# Shaping a minibinder to the surface of ribosome-binding factor A

An exposed β-sheet poses a chemical problem for a binder: its greasy side chains invite burial, but any polar or charged group covered along with them needs a partner to replace water. Here the target is ribosome-binding factor A from the Bacteroidota/Chlorobiota group, and the binder is a helical protein of 79 residues. All structures and binding outcomes that follow are computed predictions, not measurements.

Target sequence: MGVLQEKISKLIQQELSMLFQKDEHYWFEGTMVSVSVVRVTADLSLAKVYISAFGKKKPQEILDILNEHVHEVRFALGNRIKNKVRKIPELRFYIDDSLEYAQKIDELLKN

Starting binder: SLSEESVQEIKEIFRDRGLGRLAEPIEKKYNGEITLDELRRQIREGVSNPIYAPLAVRNVDYYFIVLAAEDEAEEAANQ

The predicted pose of the binder on its target:
Amino acid sequence: MGVLQEKISKLIQQELSMLFQKDEHYWFEGTMVSVSVVRVTADLSLAKVYISAFGKKKPQEILDILNEHVHEVRFALGNRIKNKVRKIPELRFYIDDSLEYAQKIDELLKN
Amino acid sequence: SLSEESVQEIKEIFRDRGLGRLAEPIEKKYNGEITLDELRRQIREGVSNPIYAPLAVRNVDYYFIVLAAEDEAEEAANQ
């Protein structure tokens, strides 16, 4: 992954984490939402955003909300980073299931 | 202060995540037996998943700080 790609990924992670922590539209209704990692494509046109959630709403419910409002999230992100990037990538949201991933890796290593 | 209903709600959230053993410290904080800082410490020690530990702490802060403050402001407005 290139240096610019990595810097943009980290910037988006930080800004989306702050946006989701504020939850100004009260979409998450007190459920804690974080951005675990952001992976931007090489052409910088798409950002894959992996989220974790803990609270009243289940992670899939949070994912559904984010996908329903993806254009609003992208617009808010754009307002925060427009002076630091040439273009705002499209956003795609995924559930971070790294606990299941870690368990899967542990199982592979036992053999 | 935080309502009884809200205390039961956050305890159930923790139970649903397999963290039911933390329901007792949550109740102790509600009863004034431990501080919020001590509850935060017990959550950090009791939640082994590094992704969920900080979220669990923030969830407790939401209840004992934000919701508790909203109840206090509502009580003050109704006096």

At the outset, binder helices 1 and 4 and the loop residue L19 gather around target F54, a strand residue, and helix 4 also covers target M32. Each variant is compared with the parent sequence, the best design so far, and replaces it only if predicted to bind better. Swaps are always in the binder, and target residues are labelled as such.

## I13V + R17P + Y62F

In helix 1, I13 lies against target F54, G55 and K56, and R17 against target F54. In helix 4, Y62 covers target G30 and M32 and hydrogen-bonds to target Y26. In terms of predicted binding, this trio is a large step backward from the parent sequence. No reliable pose emerges, so there are no new contacts to inspect. Proline may distort the helix, and phenylalanine lacks tyrosine's hydroxyl.

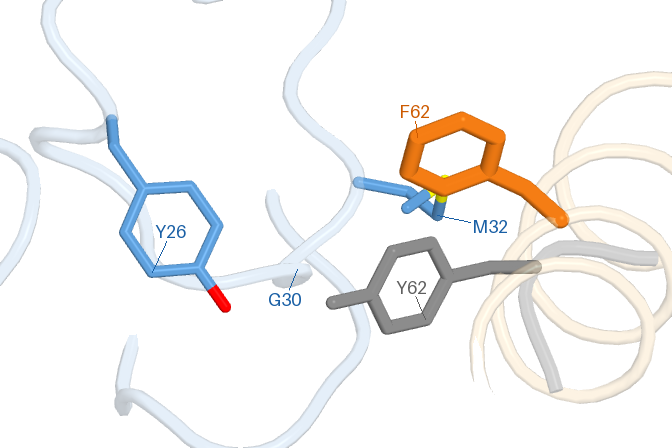
Y62F overlaid on the parent pose, with the old side chain gray, the new one orange, and target Y26, G30 and M32 blue. These views use one predicted model apiece and draw its polar contacts as dashes; some don't hold up in repeat predictions, and the text doesn't count them.

## F14L + L19I + R58I

F14 in helix 1 and L19 both touch target F54, while R58 in helix 4 rests on target Q21 and M32. Introduced into this binder, the swaps are a major setback for predicted binding, and the pose becomes uncertain. All the replacements are hydrophobic, which suggests that greasiness cannot substitute for shape and reach.

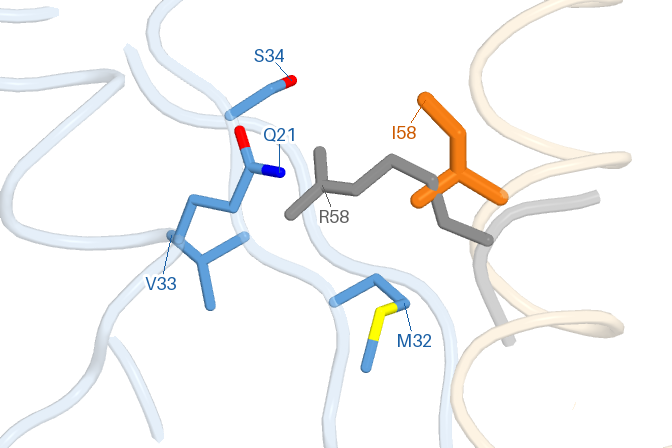
R58I overlaid on the parent pose beside target Q21 and M32.

## F14V + N49D + R58A + Y62F

Loop residue N49, which only grazes target L99, changes along with F14, R58 and Y62, the partners of target F54 and M32. Swap in these four and the modelled binder ends up far weaker, with no settled placement. Valine and alanine probably leave gaps where larger side chains lay.

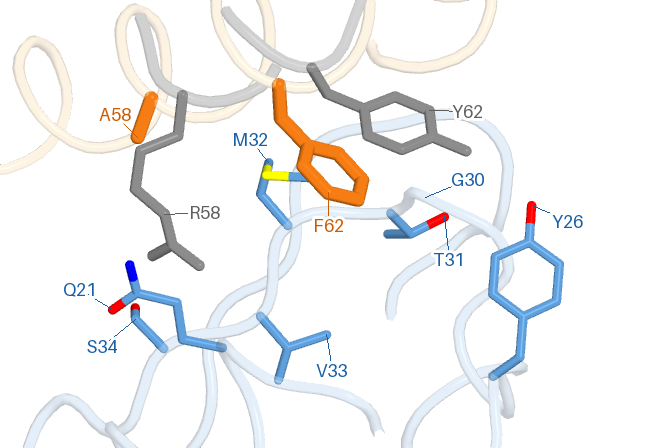
Y62F and R58A overlaid on the parent pose near target Q21, Y26 and M32.

## E9Y + F14H + R17K + Y52H

E9 in helix 1 forms a salt bridge with target K56, and Y52 in helix 4 touches target S52 and L99. F14 and R17 flank target F54. Predicted binding falls far below that of the parent sequence, and no dependable complex forms. The lost charge pair or the smaller, more polar histidine rings could be responsible.

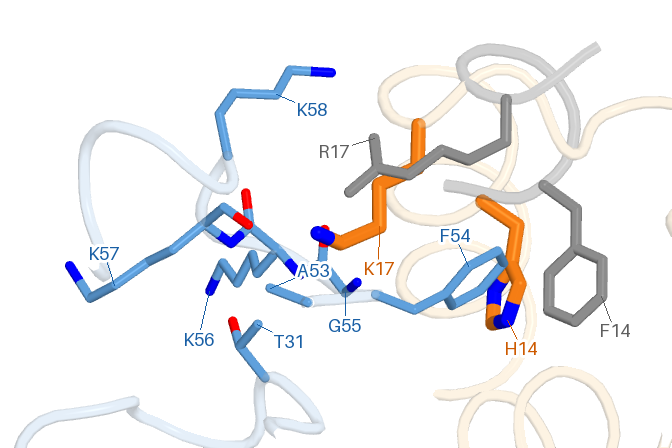
R17K and F14H overlaid on the parent pose around target A53, F54 and K56.

## F14G + L55I + N59Q

All three original residues touch target F54, and L55 in helix 4 also meets target M32 and S52. Together the swaps are a severe setback for computed binding, leaving the docking unresolved. Glycine removes the ring at position 14 and favors helix poorly, so it may cost more than the two subtler changes.

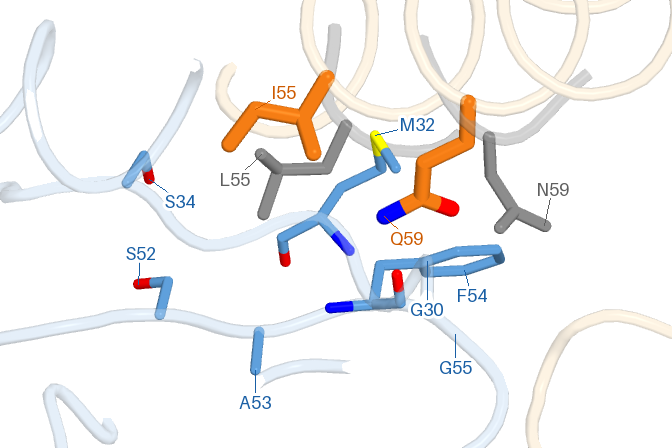
N59Q and L55I overlaid on the parent pose by target M32, S52 and F54.

## L19V + N49A + A56Y

L19 and the small helix 4 residue A56 adjoin target F54, while N49 brushes target L99. With these swaps the binder is predicted to be much weaker and has no clear pose. Tyrosine plausibly overfills a space that suits a methyl group.

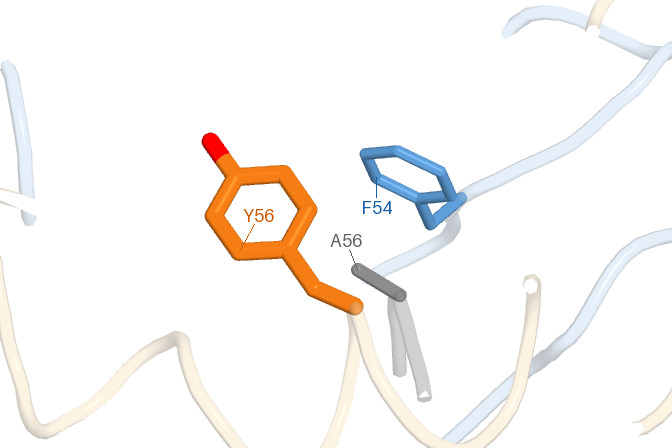
A56Y overlaid on the parent pose next to target F54.

## E9Y + R17W + I51N + A56I

E9 pairs with target K56, and R17 and A56 border target F54. I51 in helix 4 lightly touches target S36, S52 and D96. For predicted binding, this set is a long step backward, with no trustworthy pose. Tryptophan and isoleucine may crowd the target's ring, and the salt bridge is also forfeited.

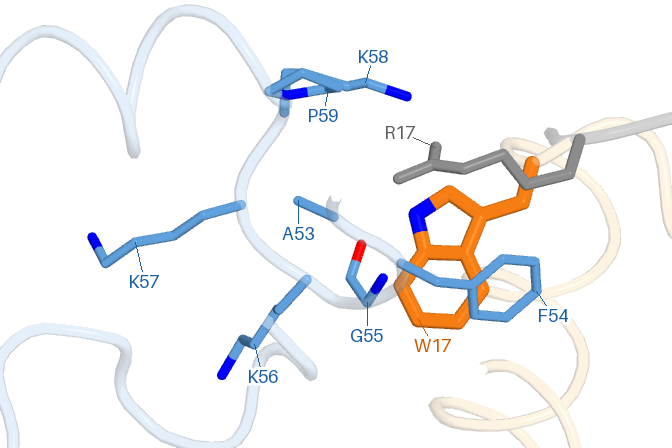
R17W overlaid on the parent pose along target A53 to P59.

## E9R + I13Q + F14P

These helix 1 positions cover target F54 through K56, with E9 supplying the negative charge. The swaps prove a large setback for modelled binding, and the binder finds no convincing position. Arginine would face a like charge, glutamine makes a greasy contact polar, and proline may break the helix.

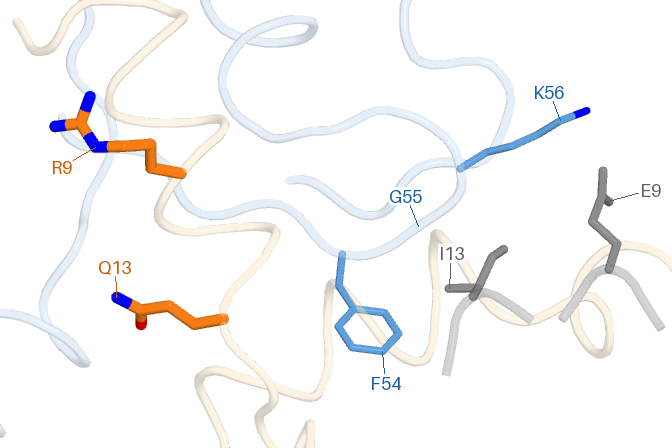
I13Q and E9R overlaid on the parent pose opposite target F54, G55 and K56.

## F14L + L19F + L55I

F14, L19 and L55 form part of the hydrophobic collar around target F54. Swap in this set and the binder is expected to be far weaker, its pose undetermined. The collar stays nonpolar, so shape is the likelier problem: isoleucine, for example, branches closer to the backbone than leucine. No single swap can be blamed.

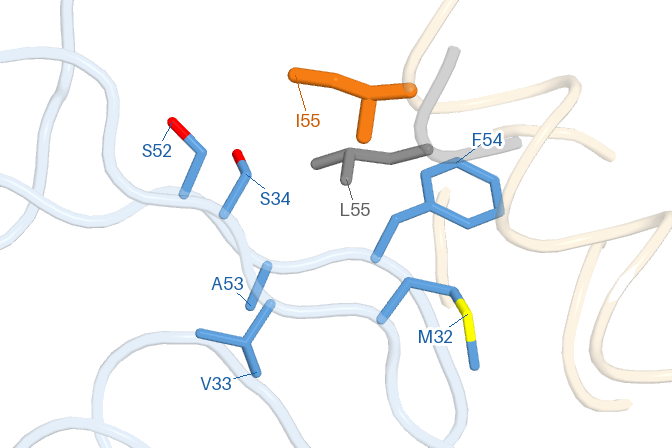
L55I overlaid on the parent pose above target M32, S52 and F54.

## E9L + L19Y + R58F

E9 contacts target K56, L19 target F54, and R58 target Q21 and M32. In computed binding, the variant trails the parent sequence badly and yields no credible complex. Two flexible, charged side chains become nonpolar, which may suit the target's lysine and glutamine poorly.

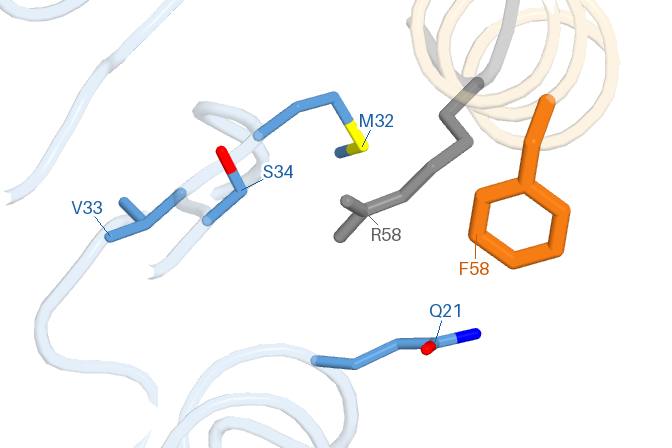
R58F overlaid on the parent pose near target Q21 and M32.

## E9K + F14L + L55A

E9 attracts target K56, F14 meets target F54, and L55 spans target M32, S52 and F54. This combination is a heavy setback for predicted binding, and its placement is unreliable. Charge reversal at the rim and reduced bulk at the center are both plausible causes.

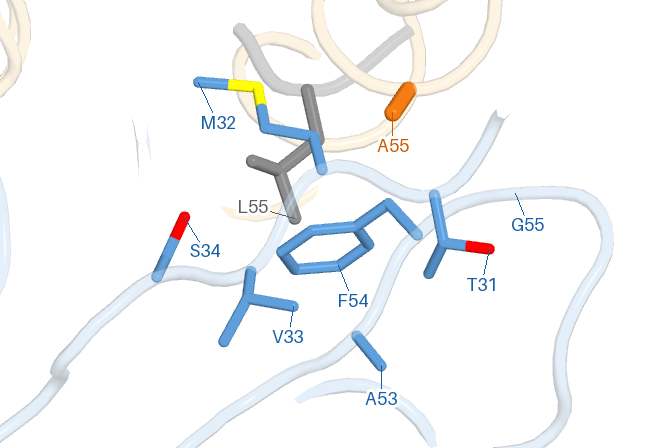
L55A with target M32, V33 and F54.

## E9T + F14M + R17Q + L55F

Besides E9, the partner of target K56, three neighbors of target F54 change. The resulting binder is far weaker in prediction and lacks a defined pose. Threonine cannot form the salt bridge, and a ring added at position 55 may not make up for one removed at 14.

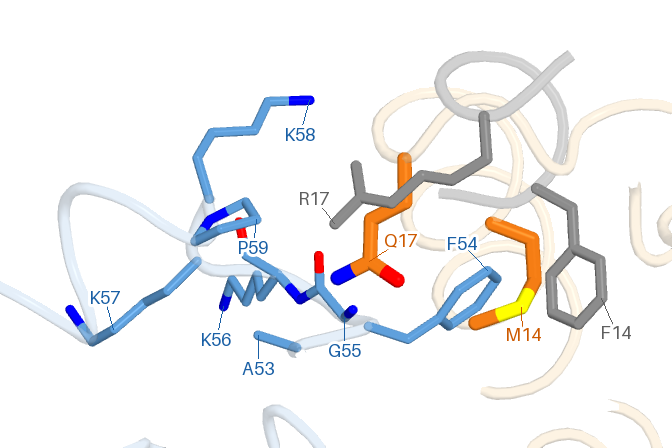
R17Q and F14M overlaid on the parent pose around target F54, G55 and K56.

## R17N + L55E + R58Y

R17 and L55 lie on target F54, and L55 and R58 share target M32. In terms of predicted binding, these swaps are a steep step down, with no secure docking. Glutamate at position 55 would put a carboxylate against nonpolar side chains, probably a costly burial.

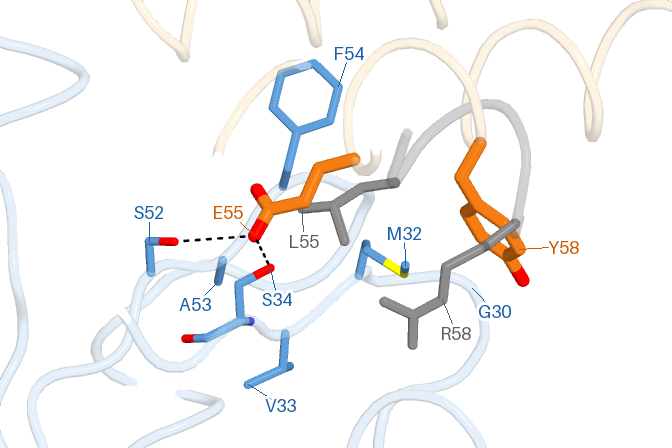
L55E and R58Y with target M32, S52 and F54.

## I13S + R17P + N59D + Y62S

I13, R17 and N59 surround target F54, while Y62 covers target G30 and M32. Introduced together, the swaps greatly reduce modelled binding and leave the pose in doubt. The serines give up packing surface, and aspartate would bring charge to the target's ring. The starting binder remains the parent sequence.

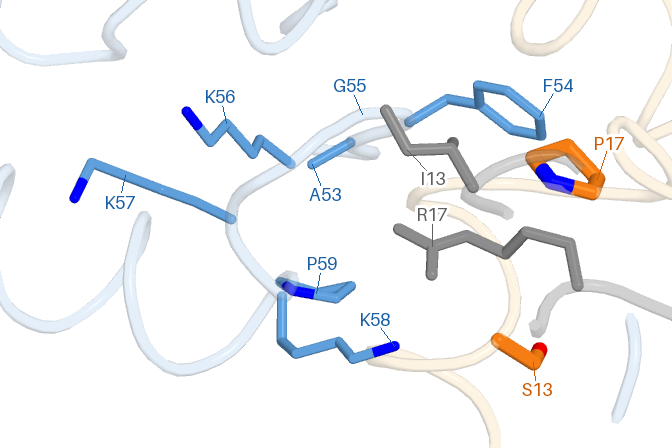
R17P and I13S overlaid on the parent pose beside target F54, G55 and K56.

## R17K + A23V + N49H + I51L

R17 rests on target F54, and A23 in helix 2 has no steady target contact. N49 skims target L99, and I51 skims target S36, S52 and D96. Swap in these four and the binder ends up stronger in prediction, becoming the new parent sequence.

K17 keeps the contact with target F54, hydrogen-bonds to the backbone of target A53, and forms a salt bridge with target E100. H49 and L51 both pack against target L99, while V23 stays off the interface. Unchanged binder residues join in: D16 makes a backbone hydrogen bond with target K104, L19 reaches target Q103, and R21 meets target E107.

The gain probably comes from extending the interface onto the target's C-terminal helix. R17K also appeared in a much weaker variant, so its value cannot be separated from its companions.

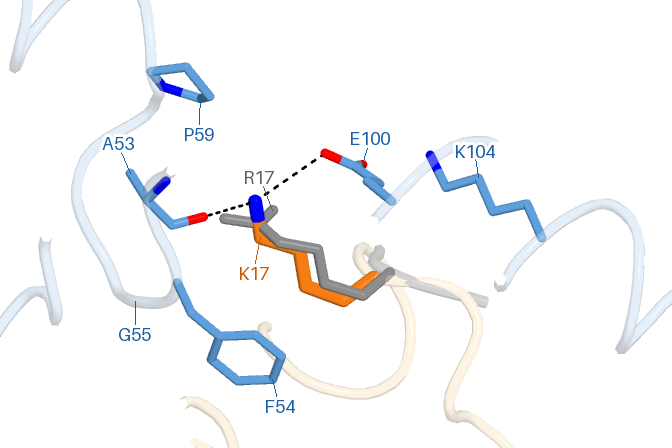
R17K, with the previous binder overlaid on the new pose, near target A53, F54 and E100.

## F14G + D16N + H49E

In the new parent sequence, F14 touches target F54 and H49 touches target L99. D16 in helix 1 forms a salt bridge with target K58 and a backbone hydrogen bond with target K104, but sits near the like charge of target E100. For predicted binding, the variant is a large step backward, with no believable pose, and is dropped. Any relief of repulsion is presumably outweighed by the lost ring, the lost salt bridge or a charge beside target L99.

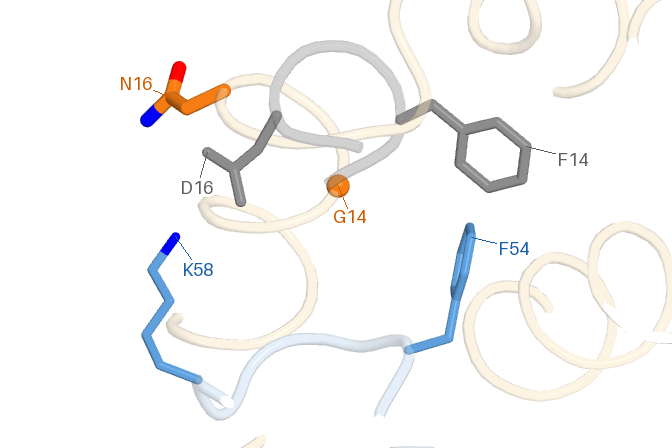
D16N and F14G overlaid on the parent pose near target F54 and K58.

## L19F + L51I + N59L

L19 touches target F54 and Q103, L51 lies on target L99, and N59 meets target F54. Introduced into this binder, the swaps are an improvement for predicted binding and are carried forward.

L59 packs against target M32, F54 and G55, plausibly because leucine matches this nonpolar patch better than an amide does. F19 shifts to target L99, and the restored I51 rests on target S36. K17 gains contact with target L99 and a backbone hydrogen bond with target Q103, while H49 hydrogen-bonds to target S98. The K17 salt bridge to target E100 and the D16 hydrogen bond to target K104 disappear.

Better nonpolar packing may outweigh those losses, though no swap is isolated. L19F earlier accompanied a large decline alongside F14L + L55I, so its setting seems to matter.

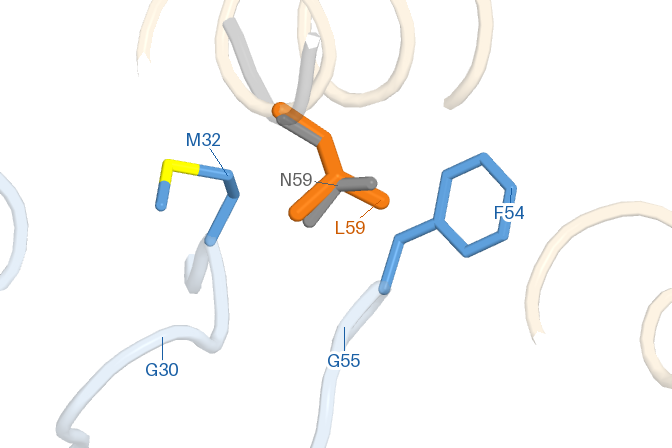
N59L with target G30, M32, F54 and G55.

## The resulting design

The best design carries R17K + L19F + A23V + N49H + N59L. It is predicted to bind far better than the starting binder, and its modelled interface is confident.

Final binder: SLSEESVQEIKEIFRDKGFGRLVEPIEKKYNGEITLDELRRQIREGVSHPIYAPLAVRLVDYYFIVLAAEDEAEEAANQ

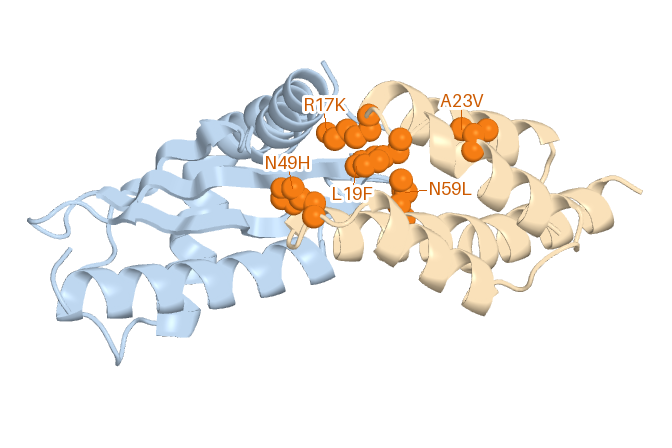
The final complex, with the target pale blue, the binder pale orange, and side chains that differ from the start shown as orange spheres.

## What this target wants

The predictions favor a closely fitted, largely nonpolar collar around target F54: aliphatic I13, L55 and L59, aromatic F14, and small A56. L55 and L59 also cover target M32, joined by the long R58 and aromatic Y62. Every variant that altered F14 or L55 was predicted to bind far worse, although other swaps always came with them.

A second patch centers on target L99, met by the rings of F19, H49 and Y52 and by K17. Polar groups are favored where they have partners: acidic E9 opposite target K56, K17 by the backbone of target A53, and H49 by target S98.

The predictions argue against proline or glycine in helix 1, bulk at position 56, acidic residues at 49, 55 or 59, and loss of the negative charge at 9. These preferences are inferred from grouped swaps, and together they favor preserving the fit around target F54 while extending contact toward target L99.